Mutating a nanobody against an archaeal ArnR1-like protein

The starting design is a nanobody of 115 residues with no reliably predicted way of sitting on its target, an ArnR1-like winged helix-turn-helix domain-containing protein from Archaea.

Target sequence: MMTDWDNISFIVRNKNRRAVFEALENPKTPTNLSEELKINIGFVSNLLIELQERKMIECLSPNEKRNRFYKVTKEGKKIKQLIKKQLFK

Starting nanobody: QVQLQESGGGLVQPGGSLRLSCAASGSIISNYLVGWYRQPPGKQREWVATILSASNTDYADSVKGRFAISRDNAKNTVYLQMNDLKPEDTAVYYCNAIRLDGESWGQGTQVTVSS

Folding the sequences together gives this model.
């Protein structure tokens, strides 16, 4: 199990990963994120895989072949709050 | 805006040690999440280590146990102590300071590990 600090470091140290994680204020698909952030969709998909492996996000439609929506988990919301607290000063 | 200047790079034999410095000006470094990154020859920049506080440090697997990141608030400086250096540690090393409103990078310092 990763500590809260491990997850904060992981998310913040990669600019694109932080952008993807922050953009998920509501559920979005990889296409939504790619267009919104102007990040290549293949790179977005890899970032989503990494965030899901750390249980920061989850797929709402795991059985869909296309238009998979992702949302921040309860644990991910906790990490979002900690990031703001640590870096908002 | 914080400004960062790296120093301490150089040529060292395998097994040797170097200490890199990231001196900050224009702002207080302890208000930032600070990291070291490196760009090996012909490769993309990769993360090395991160510090937010004395209790909150993190390292890439390839450097754990060999590198130590620290901060001296009185000198407004972050350090990377590099021990047991290997040829694969050869790279330009950059420091980076992050807040919610943006990030700043230093200019880089060359570390070369060669026989």
């Amino acid at each position: 199990m990763m500590t809260d600090w491990d997850n904060i470091s992981f998310i913040v140290r990669n600019k694109n990963r932080r952008a993807v994680f922050e953009a998920l204020e509501n559920p979005k698909t990889p296409t939504n994120l790619s267009e919104e952030l102007k990040i290549n969709i293949g790179f977005v998909s890899n970032l989503l895989i990494e965030l899901q492996e750390r249980k920061m996000i989850e797929c709402l439609s795991p059985n869909e072949k296309r238009n998979r929506f992702y949302k921040v988990t309860k644990e991910g919301k906790k990490i979002k709050q900690l990031i703001k607290k640590q870096l908002f000063k | 805006q914080v400004q960062l200047q790296e120093s301490g790079g150089g040529l060292v034999q395998p097994g040797g040690s170097l200490r890199l410095s990231c001196a900050a000006s224009g702002s207080i470094i302890s208000n930032y999440l600070v990291g070291w990154y490196r760009q090996p020859p012909g490769k993309q920049r990769e993360w090395v280590a991160t510090i937010l506080s004395a209790s909150n440090t993190d390292y890439a697997d390839s450097v754990k146990g060999r590198f130590a990141i620290s901060r001296d608030n009185a000198k407004n400086t972050v350090y990377l102590q590099m021990n047991d250096l290997k040829p694969e540690d050869t790279a330009v090393y950059y420091c980076n300071a992050i807040r919610l409103d943006g990030e700043s990078w230093g200019q880089g310092t060359q570390v070369t590990v060669s026989s």

Every structure and outcome here comes from computation, not from an assay. Residues are numbered sequentially along each chain, not by an antibody scheme. Each step mutates the parent, the best design so far, in its binding loops, CDR1 to CDR3.

Step 1. As long as I51L is included, the binder is predicted to underperform the parent. This CDR2 mutation only moves the branch point of a hydrophobic side chain. Neither design has a dependable pose, so contacts cannot explain the loss.

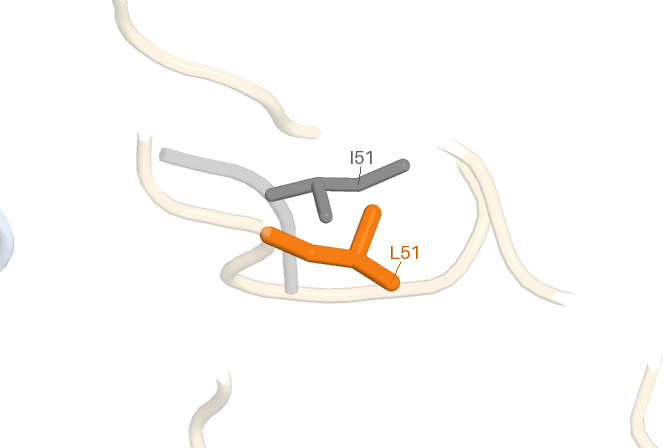
I51L, with the old side chain gray and the new one orange; target residues, blue in close-ups, are too distant to be drawn. Throughout, dashed lines are the polar contacts of just the one model drawn; the text follows the consensus of the predictions, so the two can differ.

Step 2. I51P, set against the parent, gives weaker predicted binding. Proline restricts the backbone and removes an amide hydrogen, but with the complex still unsettled, the cause is unknown. I51 stays.

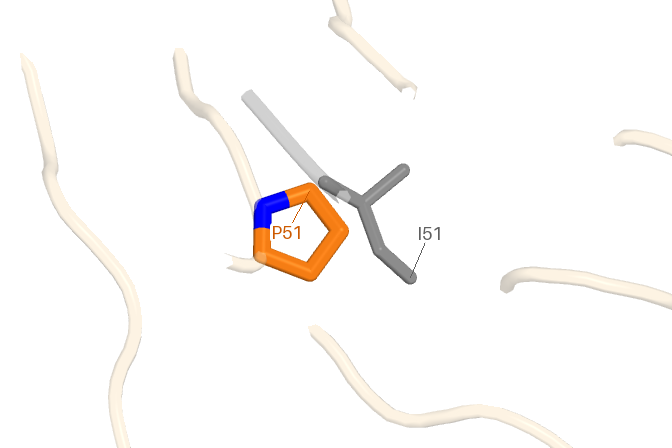
I51P, with no target residue near enough to draw.

Step 3. Under L52S, N56E, D58E and R99K, the computed affinity moves downward. CDR2 becomes more polar and more acidic, while CDR3 trades one positive residue for another. No credible pose emerges, and all four are dropped.

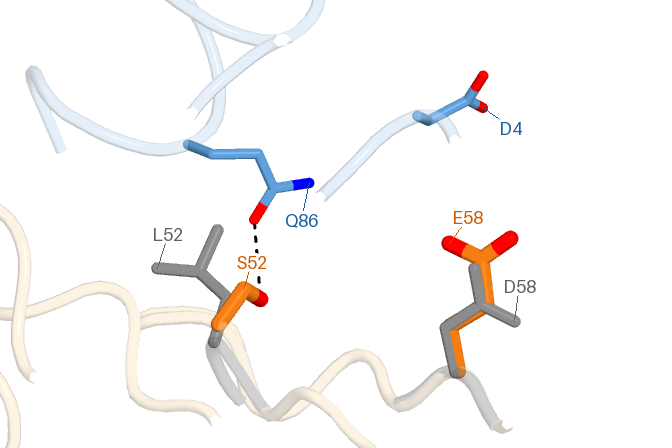
D58E and L52S with target D4 and Q86, the old binder laid onto the new pose.

Step 4. L52V is predicted to disfavor complex formation. Valine is a shorter hydrophobic residue for this CDR2 position, but there is no reliable interface in which to judge its fit. L52 stays.

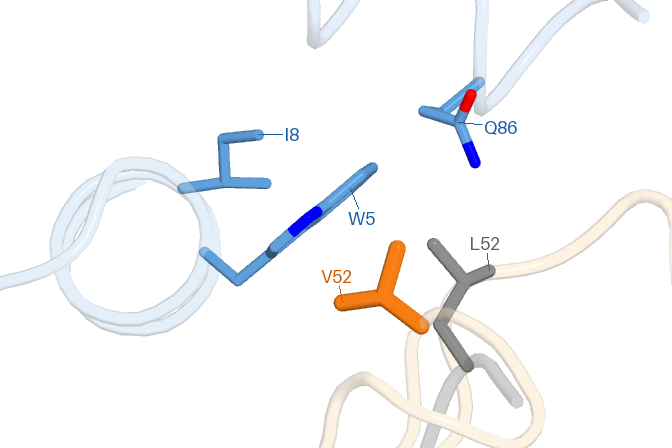
L52V with target W5, I8 and Q86.

Step 5. The mutant carrying L52Y, N56Y, T57V and L100R is predicted to have reduced affinity. Added rings in CDR2 and a positive charge in CDR3 leave its placement uncertain, and the starting design remains the parent.

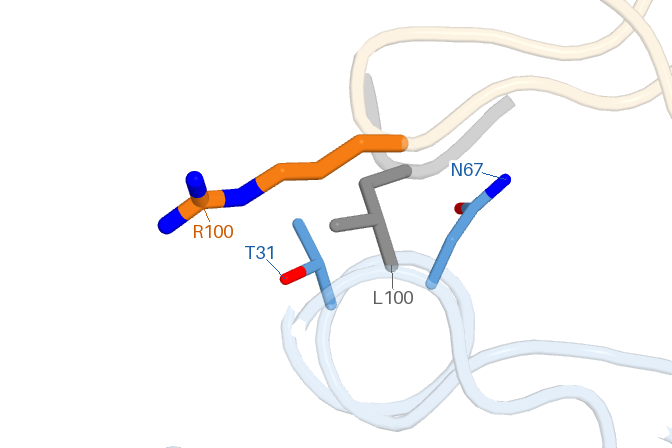
L100R with target T31 and N67, the old binder laid onto the new pose.

Step 6. With E103Y, the binder is predicted to grip the target far better. A well-defined pose appears, in which Y103 of CDR3 hydrogen-bonds to the backbone of target V12 and packs against target K15. Tyrosine plausibly suits this spot because its ring can lie along a lysine's hydrocarbon stem while its hydroxyl is free to bond. This design becomes the parent.

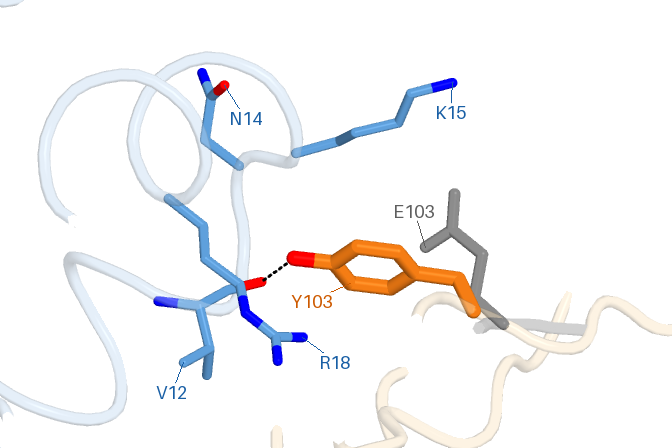
E103Y with target V12, N14, K15 and R18.

Step 7. As long as Y32T, D58T, R99E and L100V are included, the binder is expected to underperform the parent. Binder D58 forms a salt bridge with target R13 and a hydrogen bond to target S9, despite lying near the like-charged target D6. T58 merely packs on target W5 and S9, although binder T50 gains a bond to that serine. In CDR3, positions 99 and 100 lose backbone hydrogen bonds to target R18, and V100 leaves the interface. Binder N31 and position 32 also release target F88. These losses probably outweigh the gains, but no single mutation can be blamed, and none is kept.

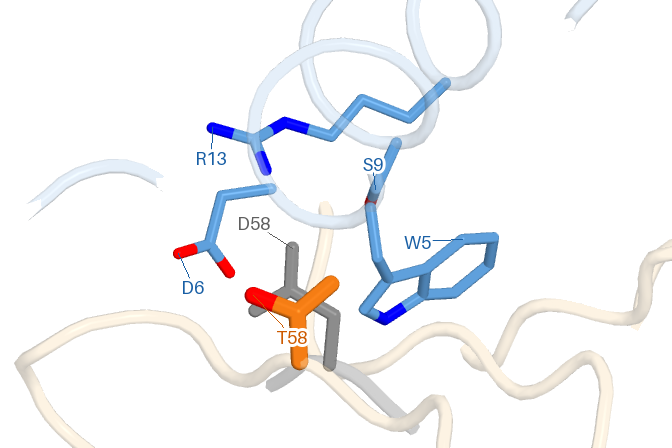
D58T with target W5, D6, S9 and R13.

Step 8. I28D, V34N, L100G and D101F, set against the parent, give stronger predicted binding. G100 gives up leucine's packing but keeps the backbone hydrogen bond to target R18, and its backbone now pairs with that of target L87 instead of F88. Where D101 only grazed the target, F101 packs on target F88, which binder N31 and Y32 no longer touch. Binder L33 gains target V12, and binder L52 gains target Q86. The pairing of aromatic side chains may help, but the credit belongs to the set, including CDR1 positions 28 and 34, which make no lasting contact. All four are carried forward.

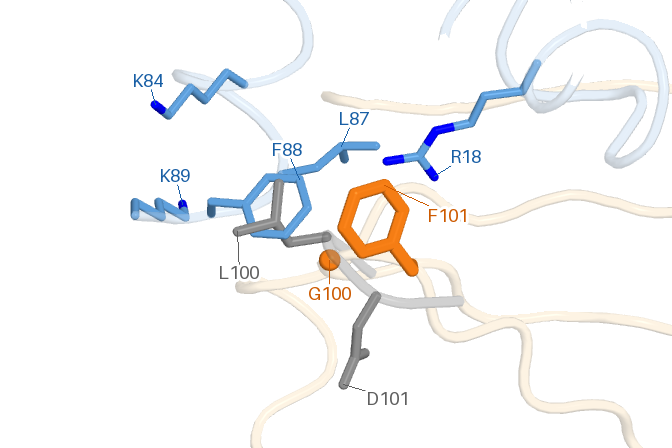
L100G and D101F with target R18, K84, L87, F88 and K89.

Step 9. Under L33F, the modelled affinity moves sharply downward. In the parent, L33 of CDR1 rests on a hydrophobic patch of target W5, V12 and L87. With phenylalanine the pose becomes unreliable. The ring may be hard to accommodate with the loops of this particular parent, but there are no contacts to confirm that. The parent is retained.

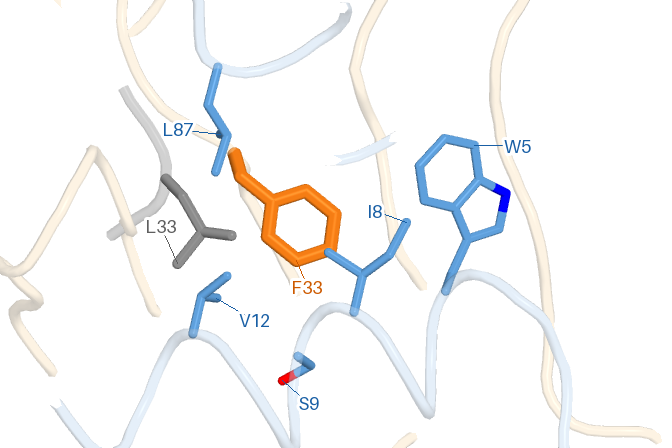
L33F with target W5, I8, S9, V12 and L87.

Step 10. Y103R is predicted to disfavor complex formation. Arginine keeps the bond to the target V12 backbone and the packing on target K15. However, this parent's tyrosine also hydrogen-bonds to target R18, and the mutation replaces that bond with two neighboring positive charges. Repulsion is a reasonable explanation, and Y103 stays.

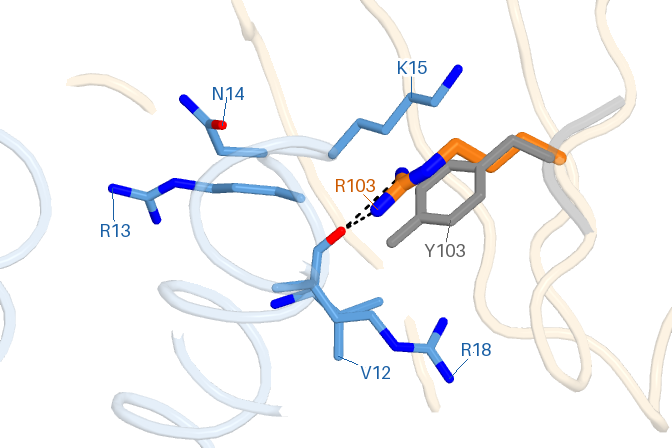
Y103R with target V12, R13, N14, K15 and R18.

Step 11. The mutant carrying L33Y, L52S, F101Y and Y103E is predicted to have about the same affinity as the parent. Y33 extends leucine's packing to target I8 and Q86 and hydrogen-bonds to the latter. S52 keeps target W5 but loses Q86, and Y101 still meets target F88. E103 loses tyrosine's hydrogen bonds and only brushes target K15. Gains at position 33 may offset losses at 103, and the parent is unchanged.

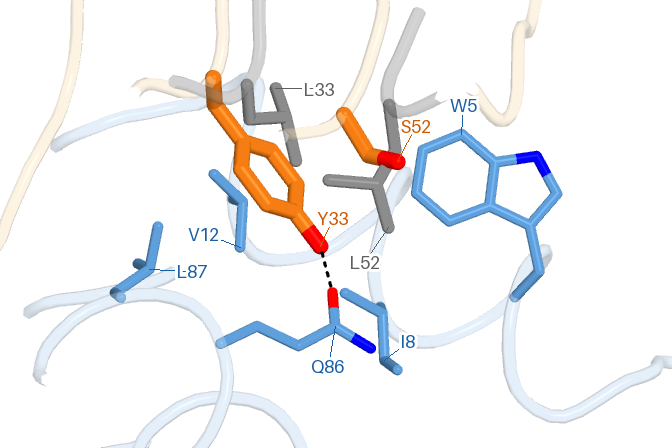
L33Y and L52S with target W5, I8, V12, Q86 and L87.

Step 12. With I51K, L52F, G100D and F101I, the binder is predicted to grip the target far worse. The set alters both the CDR2 surface facing target W5 and Q86 and the CDR3 segment holding target R18, L87 and F88. No trustworthy pose remains to show which change matters, and all are discarded.

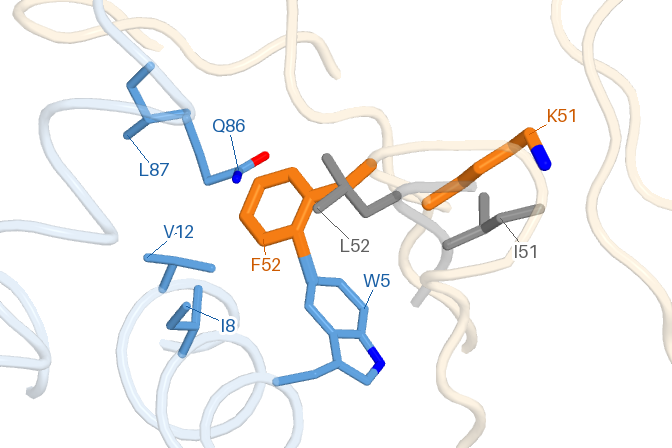
L52F and I51K with target W5, I8, V12, Q86 and L87.

Step 13. As long as L33S, L52F, R99S and Y103W are included, the binder is expected to fall far short of the parent. Serine offers little to the hydrophobic patch under binder L33, and tryptophan lacks the hydroxyl of Y103. Binder R99, which bonds to the backbone of target K89, is also replaced. Any of these might contribute, but the mutant cannot be placed reliably. The parent stands.

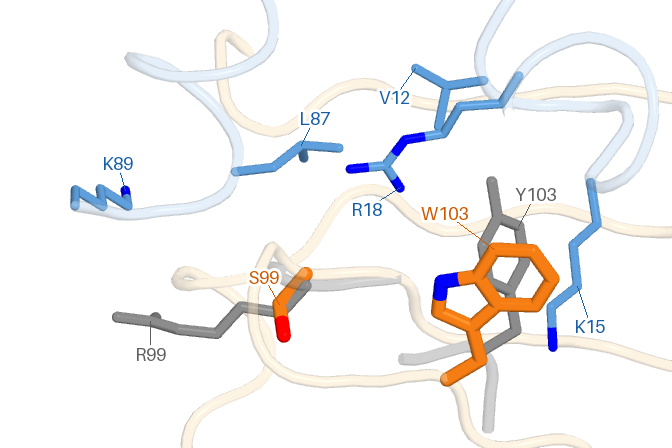
Y103W and R99S with target V12, K15, R18, L87 and K89, the variant laid onto the parent's pose.

Step 14. L52N, R99K, G100Y and Y103F, set against the parent, give much weaker predicted binding. Phenylalanine removes the hydroxyl at 103, and tyrosine adds bulk where G100 brings the binder's backbone against the target. Both are plausible causes, though neither is isolated and the pose is no longer defined. The set is dropped.

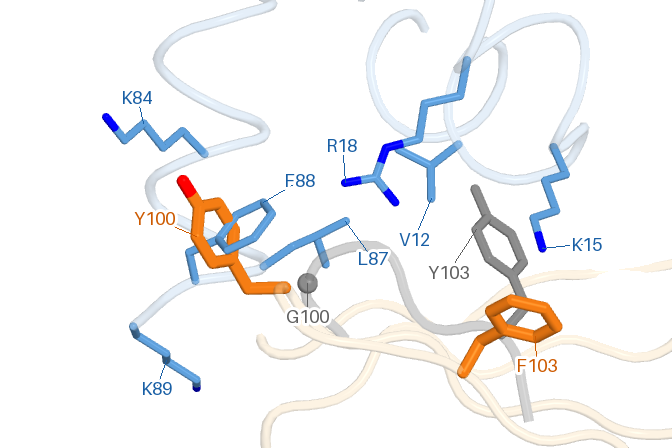
G100Y and Y103F with target V12, K15, R18, L87 and F88, the variant laid onto the parent's pose.

Step 15. Under L33G, the computed affinity falls steeply. Glycine has no side chain to lay on target W5, V12 and L87, and the complex loses its settled pose. This suggests that filling the patch helps anchor the binder. The mutation is not kept.

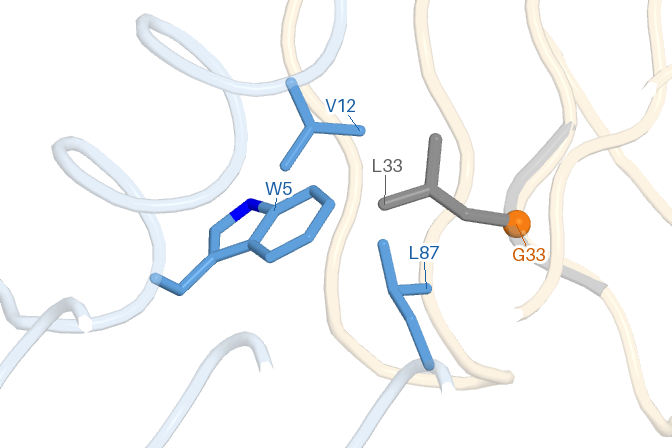
L33G with target W5, V12 and L87, the variant laid onto the parent's pose.

Step 16. I29L, L33F, S53N and A54K together are predicted to favor complex formation. F33 retains leucine's contacts and adds target I8 and Q86, while binder Y103 gains packing on target R18. The other three positions have no stable target contact before or after. Since L33F alone fares much worse on this same parent in step 9, one or more of them may shape CDR1 and CDR2 to accept the ring, though the contacts do not show how. All four are carried forward.

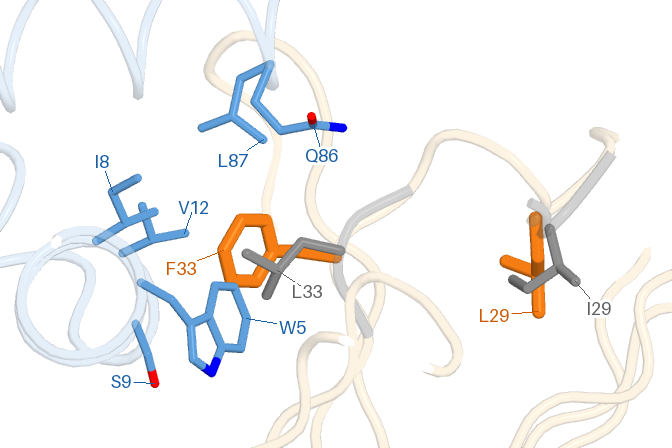
L33F and I29L with target W5, I8, V12, Q86 and L87.

Step 17. The mutant carrying F33W, L52I, D58N and G100F is predicted to have greatly reduced affinity. N58 lacks the charge for a salt bridge with target R13, and positions 33 and 100 both grow where the parent already meets the target. Without a dependable pose, crowding and lost charge pairing remain conjectures. The parent is retained.

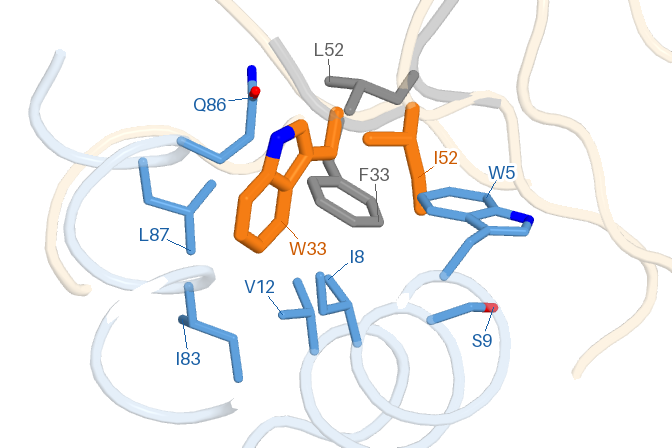
F33W and L52I with target W5, I8, V12, Q86 and L87, the variant laid onto the parent's pose.

The best design is that of step 16, which carries I28D, I29L, L33F, V34N, S53N, A54K, L100G, D101F and E103Y. It has a confidently modelled interface and is predicted to bind far better than the start.

Final nanobody: QVQLQESGGGLVQPGGSLRLSCAASGSDLSNYFNGWYRQPPGKQREWVATILNKSNTDYADSVKGRFAISRDNAKNTVYLQMNDLKPEDTAVYYCNAIRGFGYSWGQGTQVTVSS

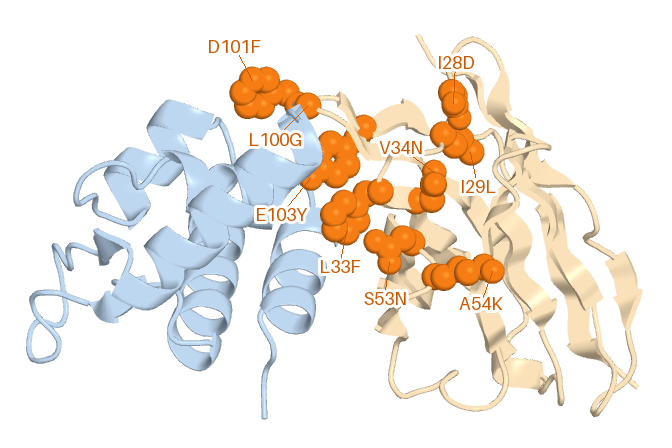
The whole final complex, with the target pale blue, the binder pale orange and side chains that differ from the start as orange spheres.

For this target, the predictions favor a sizeable hydrophobic side chain at binder position 33, covering target W5, V12 and L87. Leucine serves, and phenylalanine or tyrosine also reaches target I8 and Q86, though here only alongside other mutations. In CDR2, T50, L52, N56 and T57 gather around target W5, and the acidic D58 pairs with target S9 and R13. Framework residues Y37 and W47 also hold that arginine.

In CDR3, the favored arrangement has I98 on target V12, a glycine at 100 bonding through its backbone to target R18 and L87, and an aromatic residue at 101 against target F88. Tyrosine at 103, the one gain traced to a single mutation, combines a bond to the target V12 backbone with packing on target K15 and R18.

The predictions argue against glycine at 33, phenylalanine there without supporting changes, and arginine at 103 beside target R18. They also discourage removing the charge at 58 or replacing G100, although that evidence comes only from combined mutations.